Side-chain changes in a minibinder against a bacterial histidine kinase

An arginine on a helix marked the centre of the site on this bacterial histidine kinase, with more arginines to one side and glutamines and a glutamate to the other. A 70-residue minibinder was varied against this surface, each variant being compared with the best design so far, called the working design. All structures and binding effects here were computed, and none is an experimental finding.

Target sequence: MDPERKGGRYDRVAQQLRELFVSTRDPMARMATAAALLHAKMTGFFWTGWYLLNDGELTVGPYQGSLACLVLPAHQGVCWAGIDRGEAVIVPDVHVFPGHIACDSHSCSEIVVPLRDGSGAVVGVLDVDSERTAHFDEADREGLEAVAALIYS

Starting binder sequence: NVYIARFELPKYDRGGIKTKLLYEVTHYPDKGIYIVIDPDGNEYEFDNANDVYDWLDQAEDEEEEERERQ

Co-folded model of the target and the binder:
């Protein structure tokens, strides 16, 4: 996808979500809606979903795509890297990422961005997988961070 | 309560020169409709916001597919 077109697509997704979110502040409804819209609108999103922190355990939240791991082993893999670093992680090839746990063998590249609550604390991640290697870039990071920022806004 | 949004979609000619396709969206909440004006001045009416976004995204996809065939 052309980088300018990709950025514009993310902008329209974010705008549509802001309009939808006027009707509720419920983070579960917002996460479910954001995952569905991103999954439908962006090219190459094989799996789109949330992982949420609960008492030090990272468990799957709302998602679209094939069956996910329900619980991610502590401090392993891309999602936990996003949690532990408090920042986005772009992985061009998941098969060479240290500690990667494959929930679906079709996943080849991955991006996670932190989900922050109203206080700014990291409470989870938005996680997107693609069947293509090196699928995600800085435009995806910017777009996904903007969407994640809407959940608790 | 009239809402106006403007969306610019990129279009590239065969030589790679970029132009911008301007779409204007106006929401008329009292009438329950959305009006989209395309770059040629044609008007399209929708009764919900989701259909407007789907239409714009489809127009973008079609422009990109046409560019790739050229």
């Amino acid at each position: 996808m052309d980088p300018e077109r990709k950025g514009g697509r993310y902008d329209r997704v974010a705008q549509q979500l802001r309009e939808l979110f006027v009707s509720t502040r419920d983070p579960m409804a917002r996460m479910a809606t954001a995952a569905a819209l991103l999954h439908a609108k962006m090219t190459g999103f094989f799996w789109t979903g949330w992982y949420l922190l609960n008492d030090g355990e990272l468990t799957v939240g709302p998602y679209q795509g094939s069956l996910a791991c329900l619980v991610l082993p502590a401090h392993q893999g891309v999602c936990w890297a996003g949690i532990d670093r408090g920042e986005a992680v772009i992985v061009p090839d998941v098969h060479v990422f240290p500690g990667h746990i494959a929930c679906d063998s079709h996943s080849c590249s991955e991006i996670v961005v932190p989900l922050r609550d109203g206080s700014g604390a990291v409470v989870g991640v938005l996680d997107v997988d693609s069947e293509r290697t090196a699928h995600f870039d800085e435009a995806d990071r910017e777009g996904l961070e903007a969407v994640a920022a809407l959940i608790y806004s | 309560n009239v809402y106006i949004a403007r969306f610019e979609l990129p279009k590239y000619d065969r030589g790679g020169i970029k132009t911008k396709l301007l779409y204007e969206v106006t929401h008329y909440p009292d009438k329950g409709i959305y009006i989209v004006i395309d770059p040629d001045g044609n008007e399209y009416e929708f009764d919900n916001a989701n259909d407007v976004y789907d239409w714009l995204d489809q127009a973008e996809d079609e422009e990109e597919e046409e560019r790739e065939r050229q």

That central arginine, Arg12, lay against binder residues Phe7, Tyr53 and Leu56. On the binder's helix, Asp54, Asp57, Glu60 and Asp61 formed salt bridges across a basic patch made of target Arg5, Arg9, Arg12 and Lys41.

In the presence of A5Q, predicted binding to the target was enhanced. Ala5, on the binder's first strand, had made no consistent contact, whereas glutamine just reached target Gln15 and Glu19. Binder Tyr3 lost its hydrogen bond to Gln15. A longer polar side chain may have suited this polar edge, though such light contacts hardly explained the gain. The mutation entered the working design.

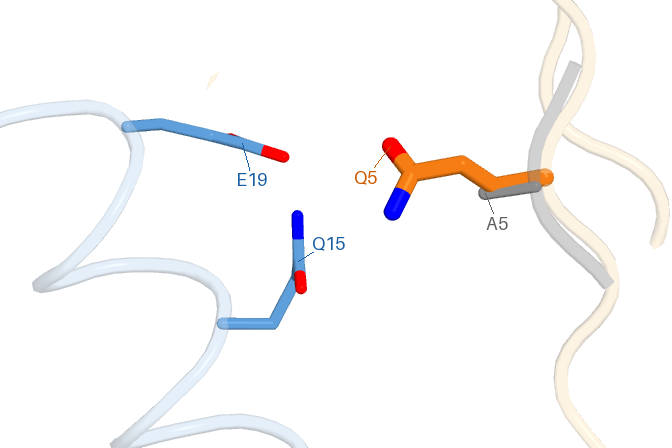
A5Q is shown with the old side chain in gray, the new one in orange, and target Gln15 and Glu19 in blue. Only one of the repeated predictions is pictured each time, with dashes for its possible hydrogen bonds; the text counts only contacts that most of the models share.

L56E made the binder bind far worse in the model. Leu56, on the helix, had no persistent target contact in the working design, yet with glutamate the complex could not be placed reliably. A charge may have disturbed hydrophobic packing within the binder.

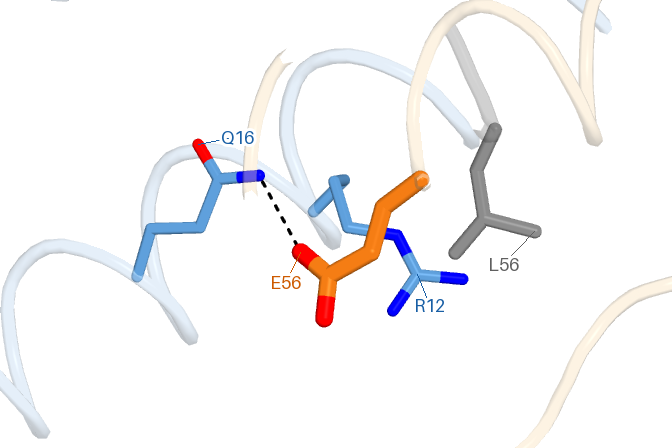
L56E is shown with target Arg12 and Gln16.

L9D was predicted to be strongly affinity-reducing. Leu9, on the first strand, had only grazed target Arg12, and the aspartate variant had no dependable binding pose. The leucine probably mattered more than that faint contact suggested, perhaps by supporting the strand, a structure that aspartate generally suits poorly.

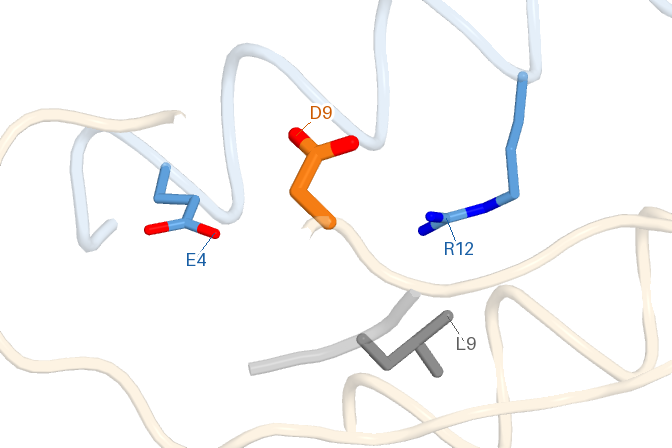
L9D is laid onto the earlier design's pose, with target Glu4 and Arg12.

With D54N, modelled binding appeared diminished. The salt bridge from this helix position to target Lys41 became a hydrogen bond. Asparagine is about the size of aspartate, so the missing charge was the likely cost.

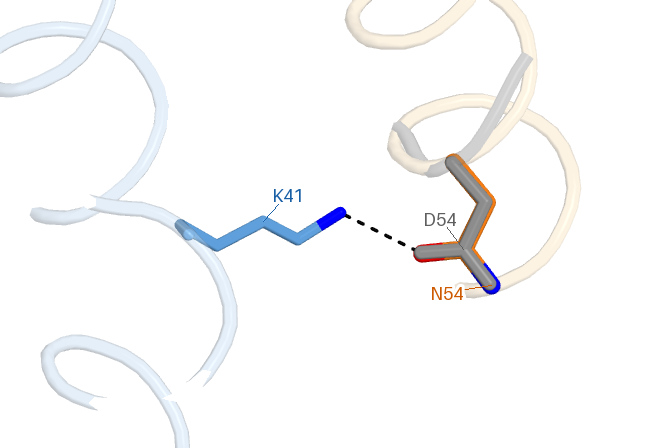
D54N is shown with target Lys41.

L9E made the binder a worse predicted partner for the target. Glutamate turned the faint strand contact with target Arg12 into a salt bridge. Binder Gln5 and Leu56 gained packing against target Gln15 and Arg12 respectively, while binder Asp57 lost its packing against Lys41. Glutamate's longer reach may explain why it cost less than aspartate, but neither acid made up for the leucine.

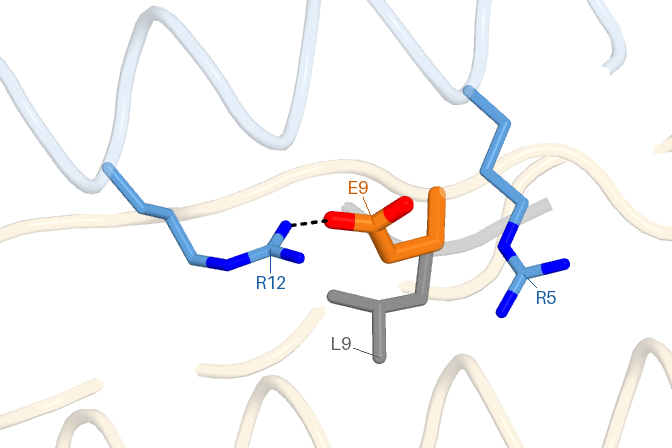
L9E is shown with target Arg5 and Arg12.

The prediction for Y53D was a large loss of affinity. From the binder's helix, Tyr53 had lain across target Arg12, Gln16 and Glu19 and hydrogen-bonded to Glu19. Aspartate gave no trustworthy complex, plausibly because it removed the broad ring and brought a negative charge near that glutamate.

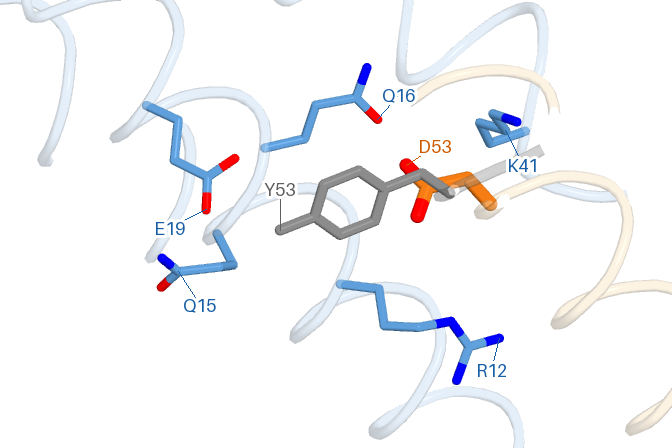
Y53D is shown with target Arg12, Gln15, Gln16, Glu19 and Lys41.

In the presence of D61G, computed binding fell sharply. Binder Asp61 had formed a salt bridge with target Arg9, and with glycine the binder's placement became uncertain. Glycine both removes the charge and tends to loosen a helix, and either effect could have been responsible.

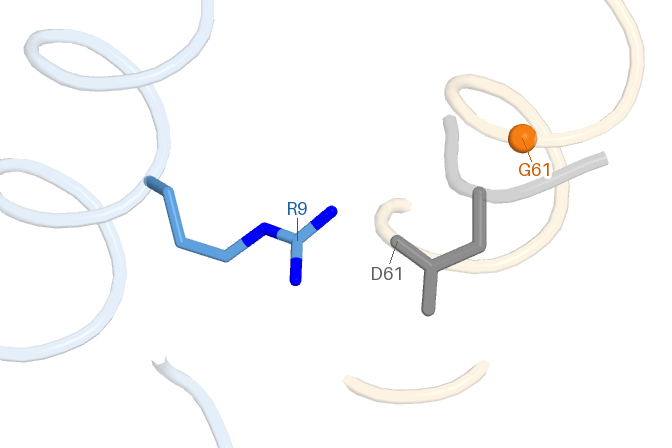
D61G is shown with target Arg9.

Y53L made the design bind less well in the prediction. Leucine rested against target Arg12, Gln15 and Gln16, and binder Asn50 and Leu56 gained packing against Gln16 and Arg12 respectively, but the tyrosine's contacts with Glu19 were gone. The loss was milder than with aspartate, suggesting that hydrophobic bulk did part of the tyrosine's job.

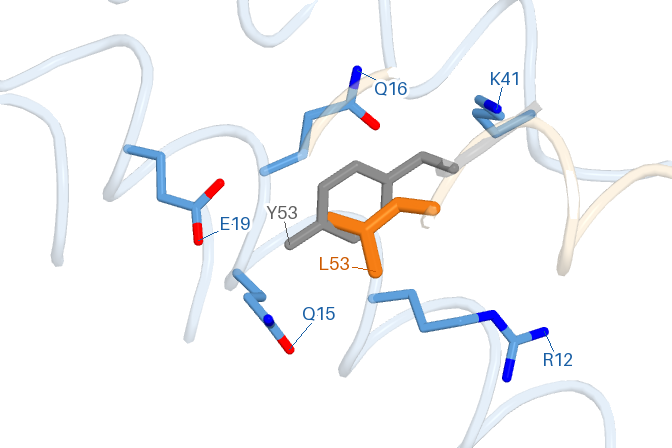
Y53L is shown with target Arg12, Gln15, Gln16, Glu19 and Lys41.

L56D was computed to reduce affinity severely. As with glutamate, replacing this helix leucine left no credible pose, although it had lacked a steady target contact. Acids of both lengths fared alike, which pointed to a need for a nonpolar side chain.

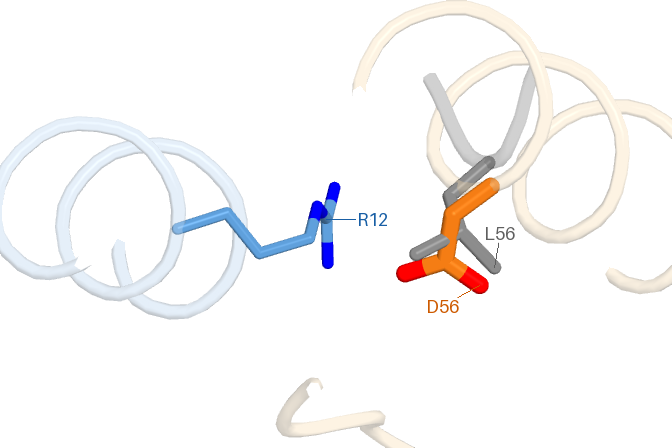
L56D is shown with target Arg12.

With A49N, predicted binding was diminished. Ala49, early in the binder's helix, had brushed target Glu19, and asparagine hydrogen-bonded to it. Binder Gln5 also settled against target Gln15, and binder Arg67 no longer sat near the like charge of target Arg5. These seemingly favorable changes did not explain the loss.

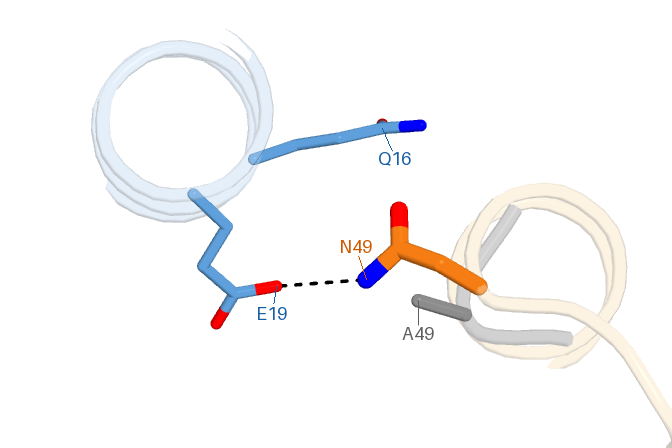
A49N is shown with target Gln16 and Glu19.

E60D made the binder bind the target better in the model. Glu60, on the helix, had leaned on target Arg5 and formed salt bridges with Arg9 and Arg12. Aspartate kept these contacts and added a salt bridge and a backbone hydrogen bond to Arg5. Binder Leu56 regained its packing against Arg12, and the close approach of binder Arg67 to Arg5 disappeared. The shorter acid probably fitted more snugly among the arginines, and it joined A5Q in the working design.

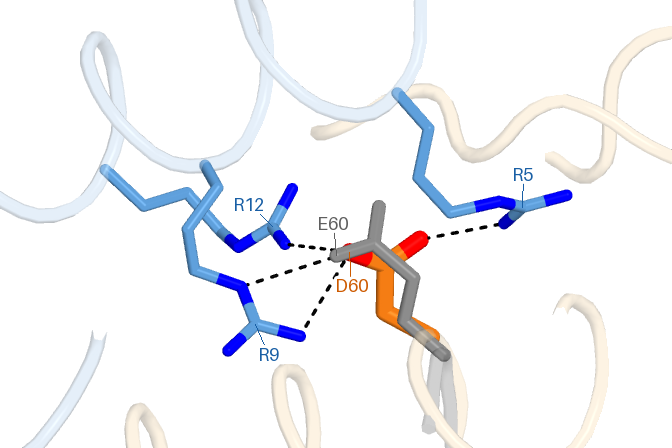
E60D is shown with target Arg5, Arg9 and Arg12.

L56F was predicted to be strongly affinity-reducing. Phenylalanine lay against target Arg12 just as leucine had, so the contacts offered no explanation. The rigid ring may have fitted poorly in the space beside the binder's helix.

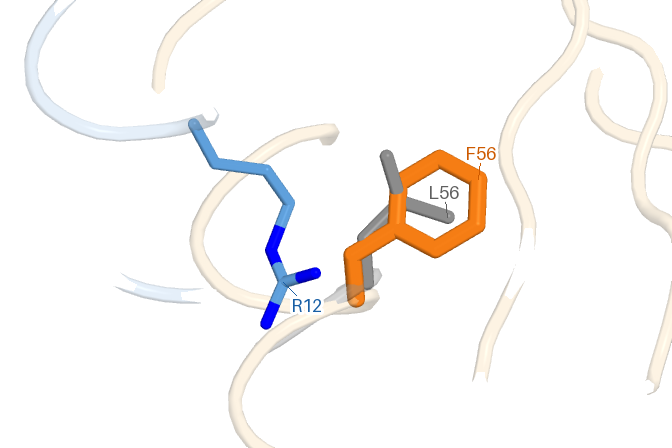
L56F is shown with target Arg12.

In the presence of R67D, modelled binding appeared greatly diminished. Arg67, near the end of the binder's helix, had made only glancing contact with target Asp2, and the variant could not be positioned with confidence. Repulsion from Asp2 or from the binder's own acidic helix was possible, but the old contact alone did not account for so large a loss.

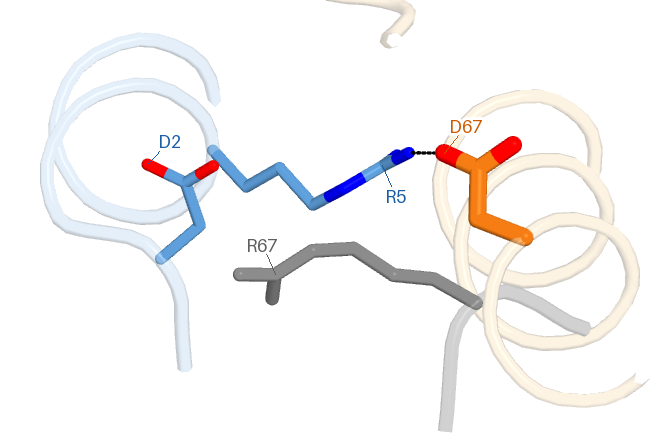
R67D is shown with target Asp2 and Arg5.

K18E left the binder's predicted binding about the same. Lys18, on the second strand, had packed against target Glu4 in a salt bridge, and glutamate put like charges together instead. That pairing apparently contributed little, perhaps because water screened it. The working design kept its lysine.

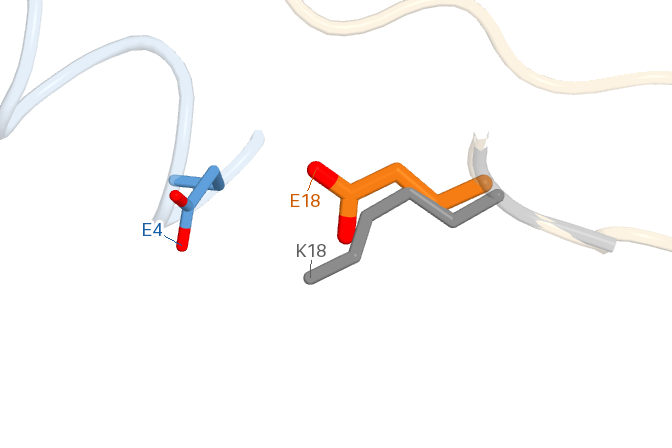
K18E is shown with target Glu4.

The prediction for D60Q was a steep drop in affinity. Glutamine still rested on target Arg5 and hydrogen-bonded to Arg12, but the salt bridges to Arg5, Arg9 and Arg12 vanished, as did the backbone hydrogen bond to Arg5. That arginine also lost its backbone hydrogen bond with binder Pro10 and its salt bridge with binder Glu64. A negative charge at position 60 thus seemed to organize the surrounding contacts.

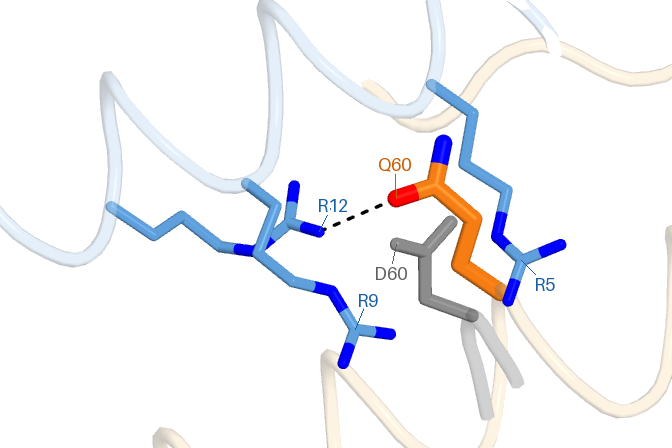
D60Q is shown with target Arg5, Arg9 and Arg12.

With E63L, computed binding appeared enhanced. Both glutamate and leucine at this helix position only skimmed target Arg5, leaving the gain unexplained by contacts. Leucine may have steadied the helix by thinning its crowded negative charges. The mutation was carried into the working design.

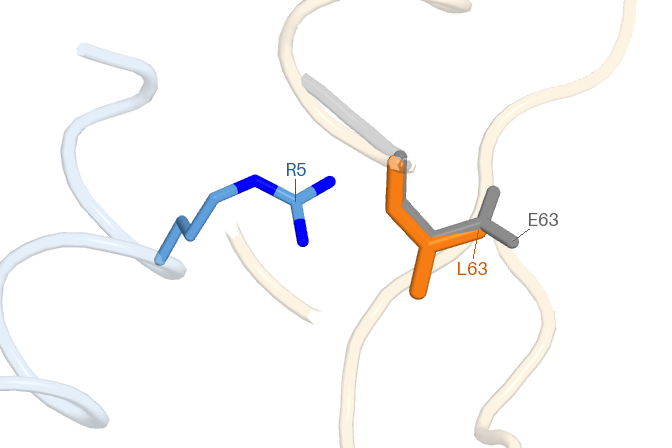
E63L is shown with target Arg5.

Y53N made the binder a far worse partner in the model. The tyrosine had covered target Arg12, Gln15, Gln16 and Glu19 and hydrogen-bonded to Glu19, whereas asparagine yielded no reliable arrangement. Since this neutral residue also did very poorly, the earlier loss with aspartate probably reflected the missing ring and not just charge.

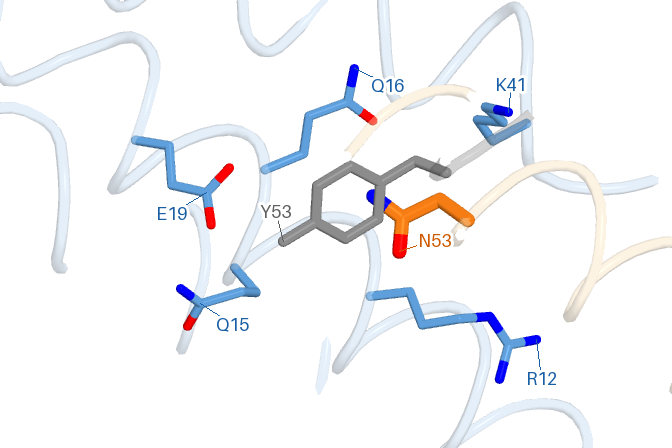
Y53N is shown with target Arg12, Gln15, Gln16, Glu19 and Lys41.

L56W was computed to be heavily affinity-reducing. Tryptophan kept the leucine's contact with target Arg12, but binder Phe7 lost its own packing against that arginine. Together with the phenylalanine result, this suggested that position 56 had little room for an aromatic ring.

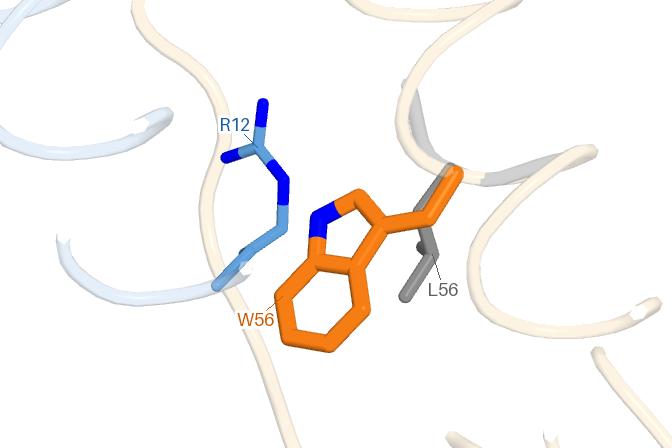
L56W is shown with target Arg12.

The best design overall was A5Q+E60D+E63L, which ranked far above the start in predicted binding and had a confidently modelled interface.

Final binder sequence: NVYIQRFELPKYDRGGIKTKLLYEVTHYPDKGIYIVIDPDGNEYEFDNANDVYDWLDQADDELEEERERQ

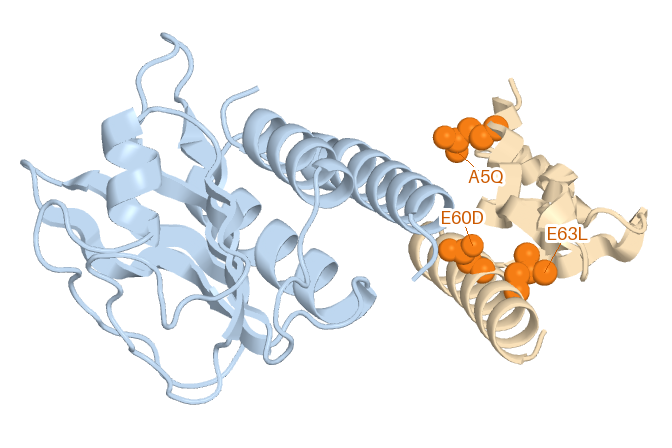
The whole final complex is shown with the target in pale blue, the binder in pale orange, and the side chains of A5Q+E60D+E63L as orange spheres.

The predictions favored a binder helix that presented acids to target Arg5, Arg9, Arg12 and Lys41. Binder position 60 did best with aspartate, and removing the charge at 54, 60 or 61 was costly. Binder Asp57 belonged to the same network but was never varied. Around target Arg12, the models preferred tyrosine at binder position 53, where it also reached target Glu19, and leucine at 56 and 9. At the margins they favored glutamine at 5 and leucine at 63, and tolerated charge reversal at 18.

The changes to avoid were smaller residues at 53, acids or aromatic rings at 56, acids at 9, aspartate at 67 and asparagine at 49. Basic as this site was, no added acid improved predicted binding, and negative charge served best where the helix already faced the target's arginines and lysine.